Round by Round: Designing a Minibinder Against an Archaeal Radical SAM Protein

The target was a radical SAM protein from Archaea, possibly just one domain of it. Enzymes of this family typically use an iron-sulfur cluster and S-adenosylmethionine to start radical chemistry. The binder was a minibinder of 81 residues. Every structure and every verdict on binding here was computed; nothing was tested at the bench.

Target sequence: MKQEGFYTYVFVGPIFPYLTDLEEIFKKVSPFVDLFIFEDLNLNQCRKEVFEAIKKNFPELEDKYRNLSKEFWFEKEKEIKELSKKFNKPIKIYFKHTGSLKFR

Starting binder sequence: EDLLVKIFEKIVKKAKEKGIKRLSIRLASLKVEDGVKVYVIAVEDGKKGYFVAVDPNKSYYSFFEKDPEKIKEIIKLLEES

The two are predicted to dock like this:
Amino acid sequence: MKQEGFYTYVFVGPIFPYLTDLEEIFKKVSPFVDLFIFEDLNLNQCRKEVFEAIKKNFPELEDKYRNLSKEFWFEKEKEIKELSKKFNKPIKIYFKHTGSLKFR
Amino acid sequence: EDLLVKIFEKIVKKAKEKGIKRLSIRLASLKVEDGVKVYVIAVEDGKKGYFVAVDPNKSYYSFFEKDPEKIKEIIKLLEES
């Protein structure tokens, strides 16, 4: 019998390249979730803050963050789709870098 | 690990007690070196959420910053684990 009138969305984002563990999130959070929604990292709005944190805490990642590509985000989309199947959870992907469909 | 599950359990329970019908939770998770993880959790009560980064070994990062009192509530929830 469905749980009528109670619905949980979880927005996973921003995804921090090389830092966010998507499989762990699916594994631990799925029991609470009716729909996962994924967002990429928008460096246009928070570039200084993100690079300051990376430079201070993860200096080995600075170069990787400067060289992020559309290909990185397409591969991340593939990963999310595979996890959706593995954990049998509906997903929506809103990635600006790949032009994926916006879900309201 | 267990902390994330416990936080979600508490949030869902509280939402149901308040009669919330549509719960929206924003989660940003950072995997850090040495196995230490930072969980950033925002809870919407039908509107905008809060965004809190907690890192005991590093400066924390905040996105969609809101009411400091709500941030304190989230930190307190993490401590009650």

In the starting model, the binder's first strand lay alongside the target strand that begins at Y7. Backbone hydrogen bonds joined binder K21, L23, I25 and L27 to target residues between Y7 and G13. Beside that strand, the binder's first helix set L4, V5 and F8 against a greasy patch made by target V10, V29 and F32, while V12, A15 and K16 met target F6. Further along the strand, R26 formed a salt bridge with target E39, L30 sat on F16 and L19, and V32 touched F58. This design was the first reference.

Round 1. The edits were A15S+K21F+I25L, and predicted affinity decreased, so the reference stayed as it was. A15, on helix 1, had rested against target F6. K21 and I25 had both paired with the target strand through their backbones. The new model gave no dependable placement, so the contacts could not show which edit did the harm.

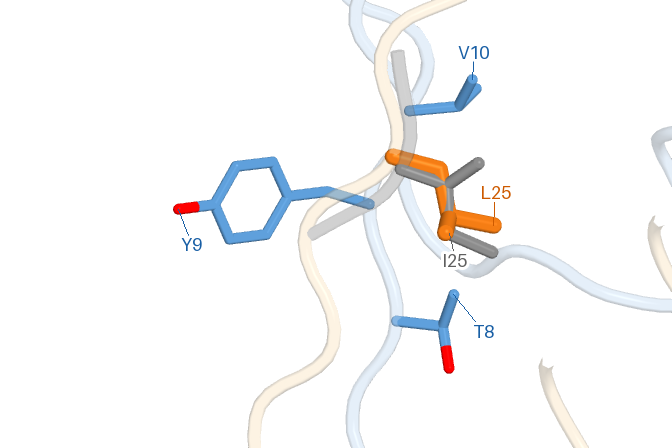
Close-up of the binder edit I25L near target T8, Y9 and V10, with the old side chain in gray, the new one in orange and the target's residues in blue. Here and below, any dashes link polar atoms that lie close in one sampled model; the text follows the consensus of the predictions, so the two can differ.

Round 2. Next came F8L+R22L+F51S, which left predicted affinity about level with the reference, and none was kept. On helix 1, L8 still covered target V29 and F32 but no longer touched V10. On strand 1, R22 had hydrogen-bonded to Y9; L22 merely packed against Y7 and Y9. Residue 51 met no target residue either way. Leucine probably served at position 8 because it is also bulky and nonpolar.

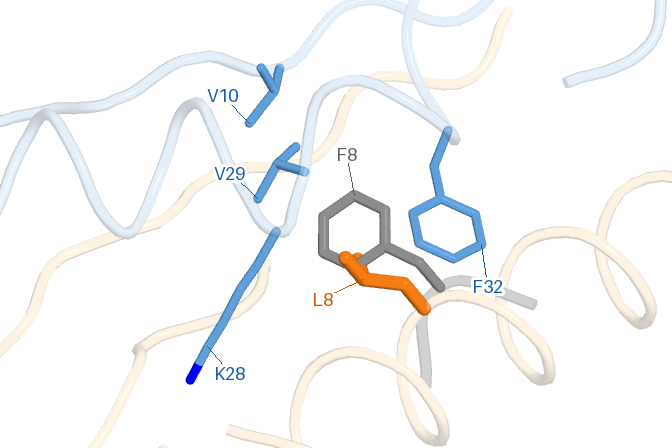
Close-up of the binder edit F8L with target V10, K28, V29 and F32.

Round 3. With A15L+S29A+E33Q, predicted affinity was lower, and the reference stood. A15 had been packed against target F6, S29 had given a backbone hydrogen bond to T20 near the end of strand 1, and E33 had only grazed F58. The altered design could not be placed reliably, and with the edits made together, the cause stayed open.

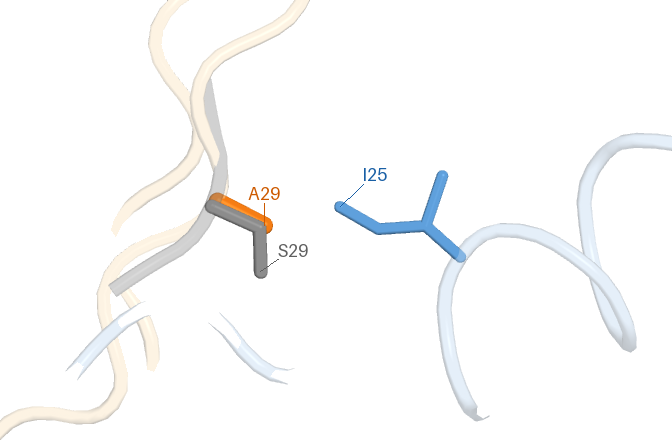
Close-up of the binder edit S29A with target I25.

Round 4. K21Y+F51Y followed, and predicted affinity held roughly steady, so the reference was unchanged. K21 sat just before strand 1 and paired with target Y7 through its backbone. That kind of bond does not depend directly on the side chain, which may be why tyrosine was tolerated. F51, on strand 3, had no lasting target contact. The new contacts were too uncertain to read.

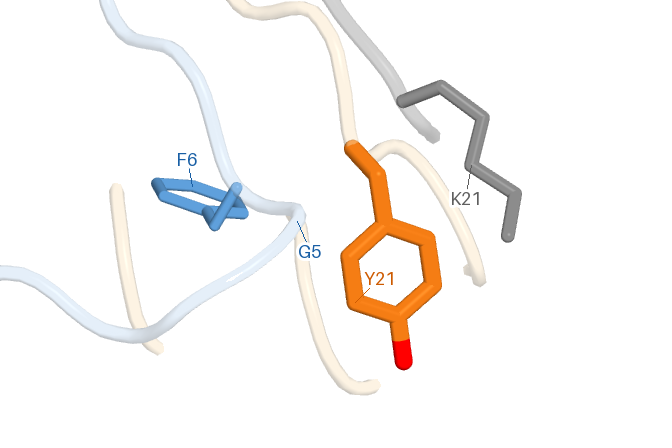
Close-up of the binder edit K21Y with target G5 and F6.

Round 5. The edits V32K+F51T+E73L went in together, and predicted affinity increased by a large margin. All three were carried forward into a new reference. At the end of strand 1, K32 still lay against target F58, as V32 had; a lysine's long chain can cover an aromatic ring while its charge stays in water. Residues 51 and 73 touched nothing on the target, before or after. V5 also gained contact with K28. The contacts do not account for so large a gain, nor divide it among the edits.

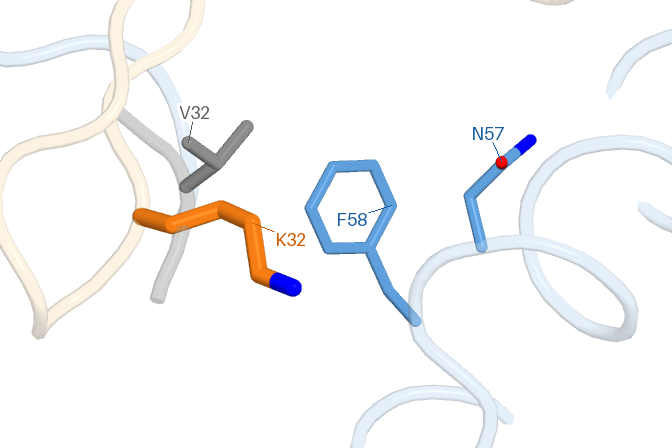
Close-up of the binder edit V32K with target N57 and F58.

Round 6. E9K+E33K raised predicted affinity again, and both edits joined the reference. On helix 1, K9 kept the packing on target F32 that E9 had made. In the loop after strand 1, E33 had no steady partner, whereas K33 formed a salt bridge with target E60. That swap of charge probably helped, though the pair was not tested separately. One contact went the other way: R26 lost its hydrogen bond to the backbone of G13.

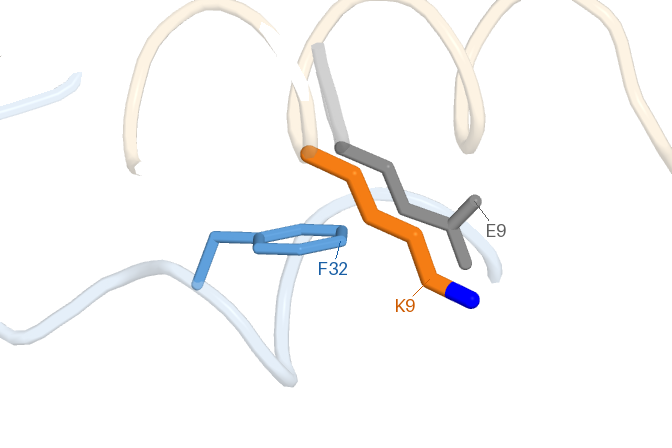
Close-up of the binder edit E9K with target F32.

Round 7. F8Y+K16R+L23Y came next, and predicted affinity fell a long way; the reference held. F8 had packed on target V29 and F32, K16 on F6, and L23 on F6 and T8 while pairing with the strand. No trustworthy pose emerged. Two of the edits put a polar hydroxyl where a purely greasy side chain had been, a likely but unproven cause.

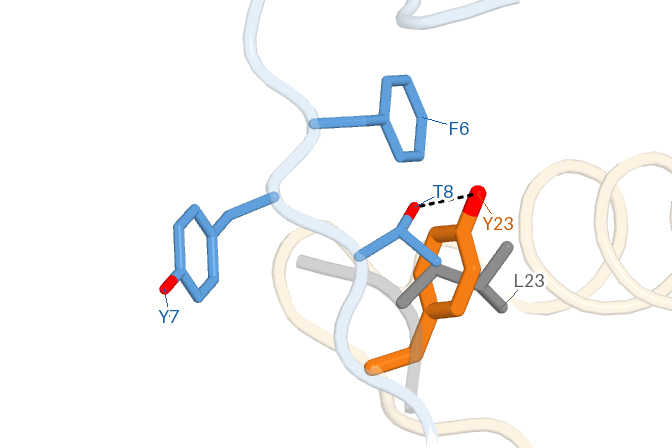
Close-up of the binder edit L23Y with target F6, Y7 and T8.

Round 8. The set was R26P+S29L+I75Y, with predicted affinity much lower than the reference, which was kept. R26 had covered target F11 from strand 1, S29 had bonded to T20 through its backbone and touched I25, and I75, on helix 2, had packed on E49 and V50. Proline fits poorly within a paired strand, so R26P is a reasonable suspect. The model offered no settled contacts to confirm it.

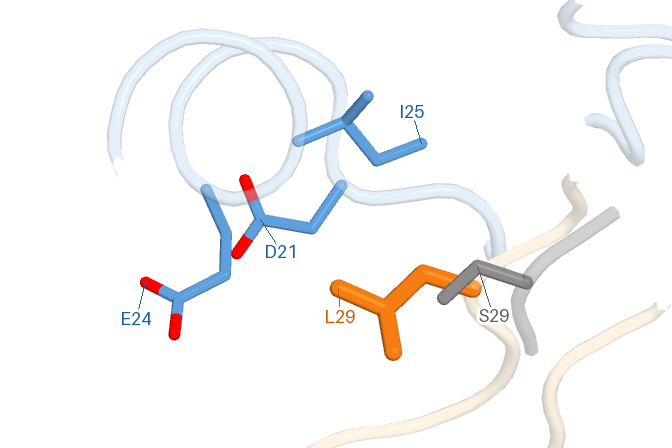
Close-up of the binder edit S29L with target D21, E24 and I25.

Round 9. R26P returned, now as R26P+K31T+E79K, and again predicted affinity dropped sharply, leaving the reference in place. K31 had paired with target L19 through its backbone, and E79, on helix 2, had just brushed A53 and N57. The shared proline may explain both failures, which means K31T and E79K cannot be judged from this round.

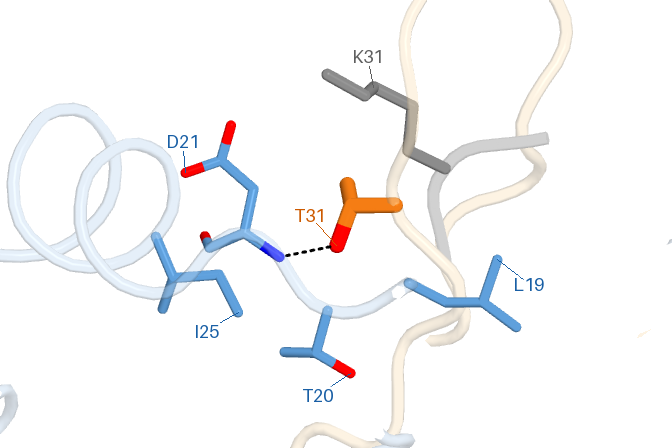
Close-up of the binder edit K31T with target L19, T20, D21 and I25.

Round 10. This time the edits were R26A+K33T; predicted affinity was far lower, and the reference remained. R26 lost the long side chain that had covered target F11, and K33 lost the charge that had paired with E60. Either loss could plausibly hurt, but the two came together and the binding pose was unclear.

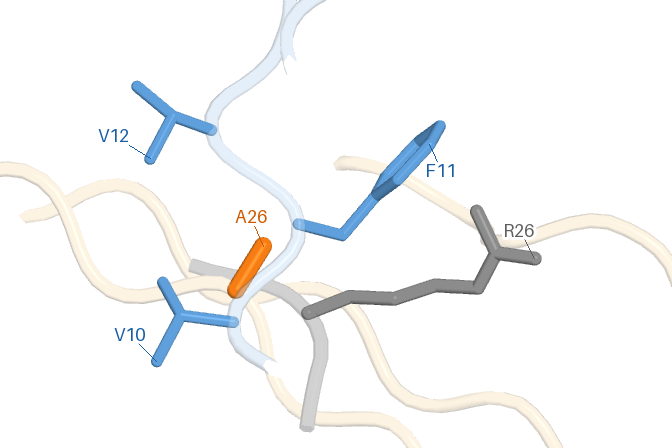
Close-up of the binder edit R26A with target V10, F11 and V12.

Round 11. K16E+L30M+I75S brought hardly any change in predicted affinity, and the reference carried on without them. E16 still packed on target F6, and M30 still covered F16 and L19, perhaps because methionine is also nonpolar and similar in size to leucine. S75 gave up the contacts with E49 and V50. Elsewhere, K33 reached F58, F63 met V50, and F64 met P14, which may have offset that loss.

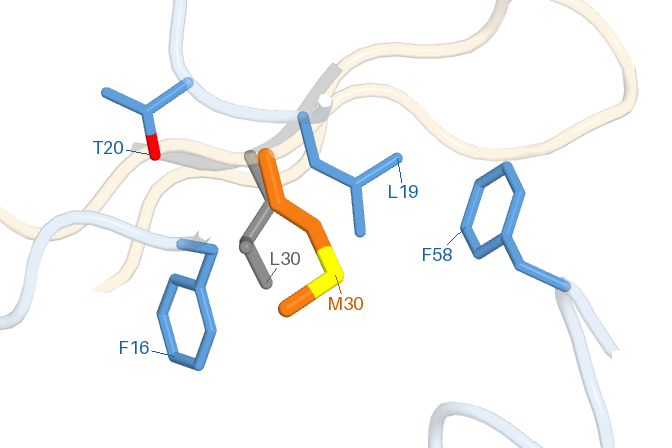
Close-up of the binder edit L30M with target F16, L19, T20 and F58.

Round 12. With K31R+F63L+E79Y, predicted affinity increased, and all three edits passed into the reference. R31 kept the backbone pairing with target L19 and now packed on it as well. Residue 63 had no steady target contact before or after, and Y79 had not yet settled on any target residue. Nearby, K37 moved away from the like charge of K28 and formed a salt bridge with D21, a change that probably helped.

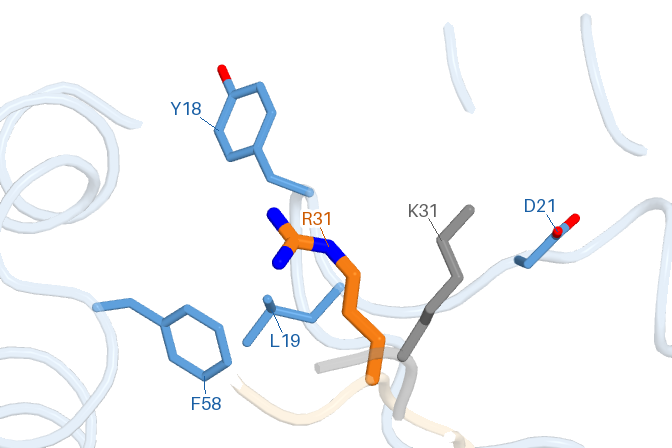
Close-up of the binder edit K31R with target Y18, L19, D21 and F58.

Round 13. D2E+K16H+S29Y followed, and predicted affinity went down steeply, so the reference was retained. E2 kept its salt bridge with target K28 but came close to the like charge of E24. H16 still touched Q3 and F6. Y29 spread over L19, T20, D21 and I25, yet the backbone bond to T20 was gone. L4 also lost K28 and V29, and V12 lost F6. The bulk of tyrosine may have disturbed the fit, though the edits were not separated.

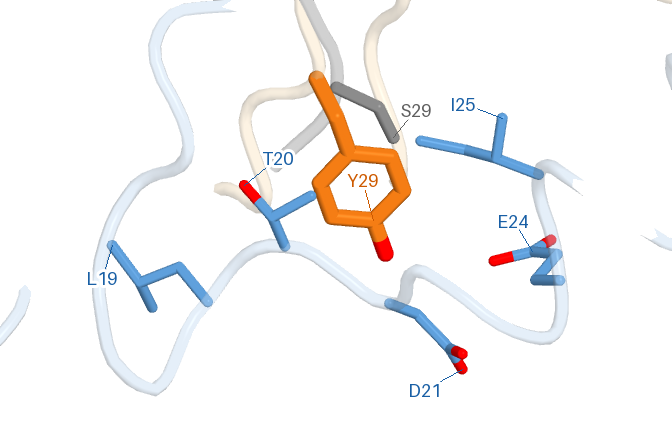
Close-up of the binder edit S29Y with target L19, T20, D21, E24 and I25.

Round 14. F8H+L77I+E80L made a design whose predicted affinity was far below that of the reference, which stayed. F8 had rested on target V29 and F32; on helix 2, L77 had packed on C46, and E80 had come only near Q45. Histidine is more polar than phenylalanine and probably suited that greasy patch poorly. The contacts of the new design could not be trusted.

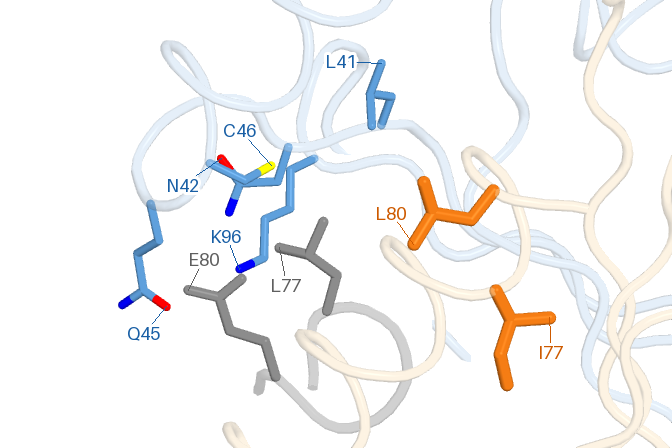
Close-up of the binder edits L77I and E80L, laid onto the earlier design's pose, with target L41, N42, Q45, C46 and K96.

Round 15. R22N+S24V left predicted affinity about where it was, and the reference did not change. Both residues lay on strand 1. N22 kept its packing on target Y9 but lost the hydrogen bond R22 had made, while V24 packed on F11, which S24 had scarcely met. A lost polar contact and a gained greasy one may have roughly cancelled.

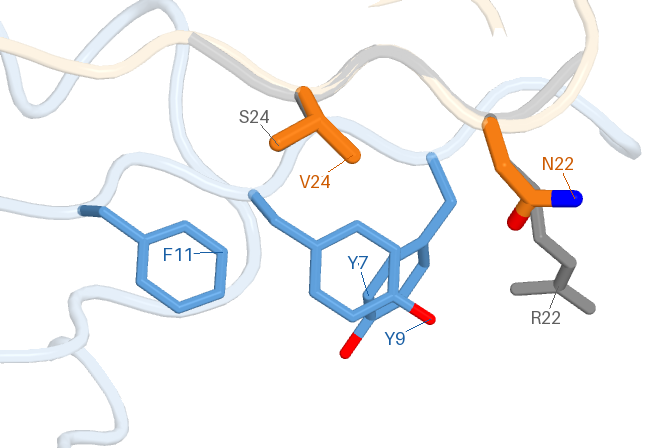
Close-up of the binder edits R22N and S24V with target Y7, Y9 and F11.

Round 16. F8Y was tried again, in F8Y+K16L+E80K, and predicted affinity was again much lower; the reference survived. F8 had packed on target V29 and F32, K16 on Q3 and F6, and E80 had barely approached Q45. Both rounds with F8Y ended alike in different company, which strengthens the suspicion that a hydroxyl is unwelcome there. No firm pose was available to show how.

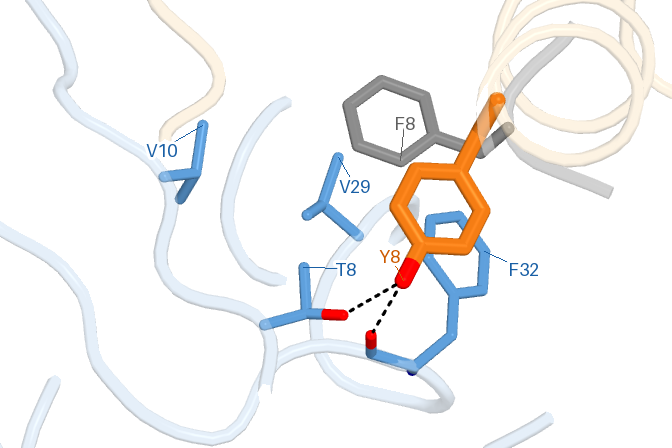
Close-up of the binder edit F8Y with target T8, V10, V29 and F32.

Round 17. For F8Q+L30Y+F64E, predicted affinity plunged, and the reference was left alone. Glutamine put a polar group where F8 had faced target V29 and F32, the likeliest trouble. L30 had covered F16 and L19, and F64 had no steady contact. With no reliable placement, the effect of L30Y remained unknown.

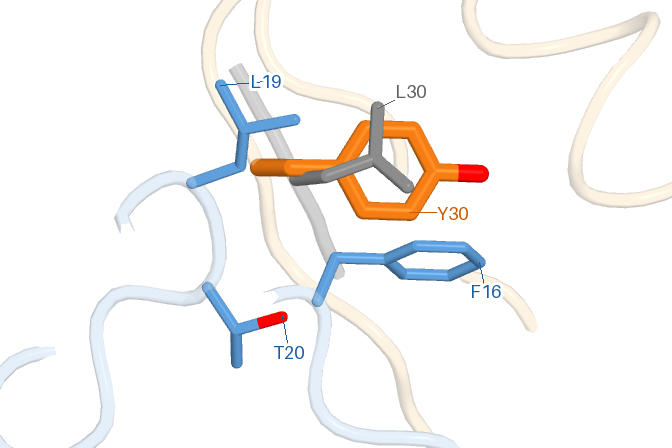
Close-up of the binder edit L30Y with target F16, L19 and T20.

Round 18. F8A+I74L also cost a great deal of predicted affinity, and neither edit was kept. Alanine is nonpolar but small, so it probably left target V29 and F32 poorly covered. I74, on helix 2, had only skimmed P14, and its replacement is also greasy and of similar size. The pose was again unresolved.

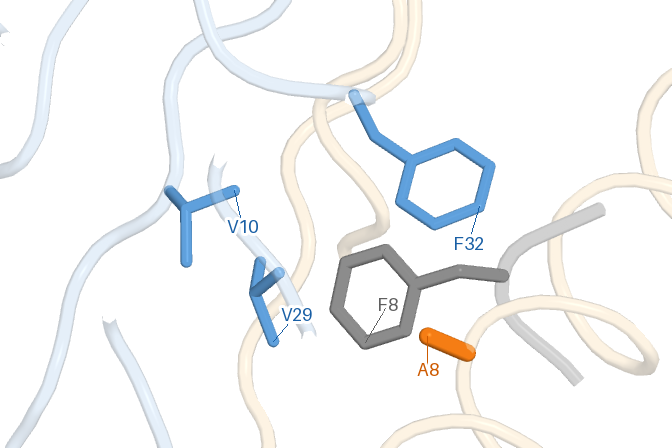
Close-up of the binder edit F8A, laid onto the earlier design's pose, with target V10, V29 and F32.

Round 19. The edits L30F+K70V+S81A gave higher predicted affinity, and all three entered the reference. F30 held the same target residues as L30, F16 and L19, and its larger aromatic face probably suited them. V70 touched nothing, and A81 only grazed N57. R26 regained its hydrogen bond to the backbone of G13 while leaving F11, I71 met P14, and I75 reached C46. The gain belongs to the set.

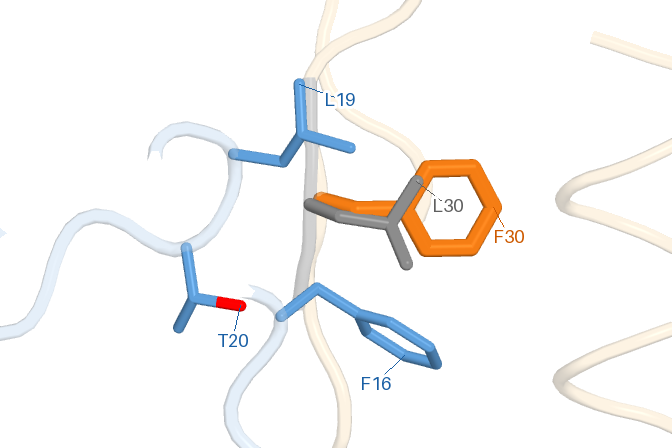
Close-up of the binder edit L30F with target F16, L19 and T20.

That was the last round, and its design was the best overall, with predicted affinity far higher than at the start. It carried V32K+F51T+E73L, E9K+E33K, K31R+F63L+E79Y and L30F+K70V+S81A.

Final binder sequence: EDLLVKIFKKIVKKAKEKGIKRLSIRLASFRKKDGVKVYVIAVEDGKKGYTVAVDPNKSYYSLFEKDPEVIKLIIKLLYEA

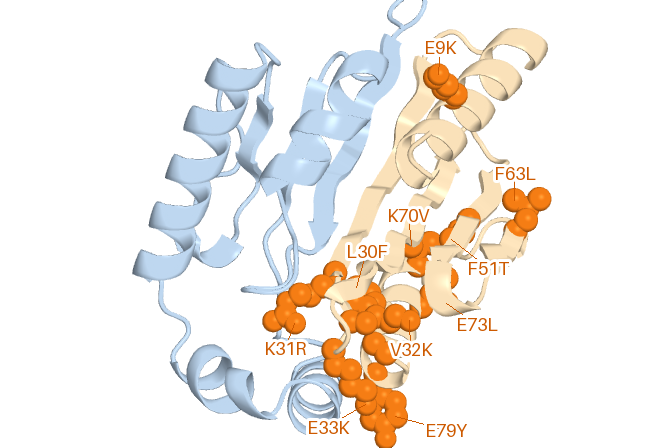
The whole final complex, with the target in pale blue, the binder in pale orange and the side chains that differ from the start as orange spheres.

What does this target want from a binder? The predictions favor a strand paired with target residues Y7 to G13, flanked by a helix with a large, purely greasy side chain facing V29 and F32. At position 8, phenylalanine or leucine served; tyrosine, histidine, glutamine and alanine all came in rounds that failed badly, though never alone.

On the strand, the predictions favor arginine at 26, near E39 and the backbone of G13; proline and alanine there both accompanied large losses. Serine at 29 is best left alone, since alanine, leucine and tyrosine all came with losses, for reasons not isolated. Position 30 wants a nonpolar side chain over F16 and L19: phenylalanine came with a gain, methionine was neutral, and tyrosine was never fairly tested. Position 22 looks forgiving.

Charge should complement the target. Lysine at 33 can meet E60, lysine at 37 can meet D21 and E24, and aspartate at 2 can meet K28. Lysine at 9 and 32 and arginine at 31 also came with gains, but only in combination. On helix 2, I71, I74, I75 and L78 offer greasy contacts to P14, F16, C46 and V50, and in the final model Y79 packs on E52, A53 and K56. Above all, avoid polar or undersized replacements for F8, and proline in the pairing strand.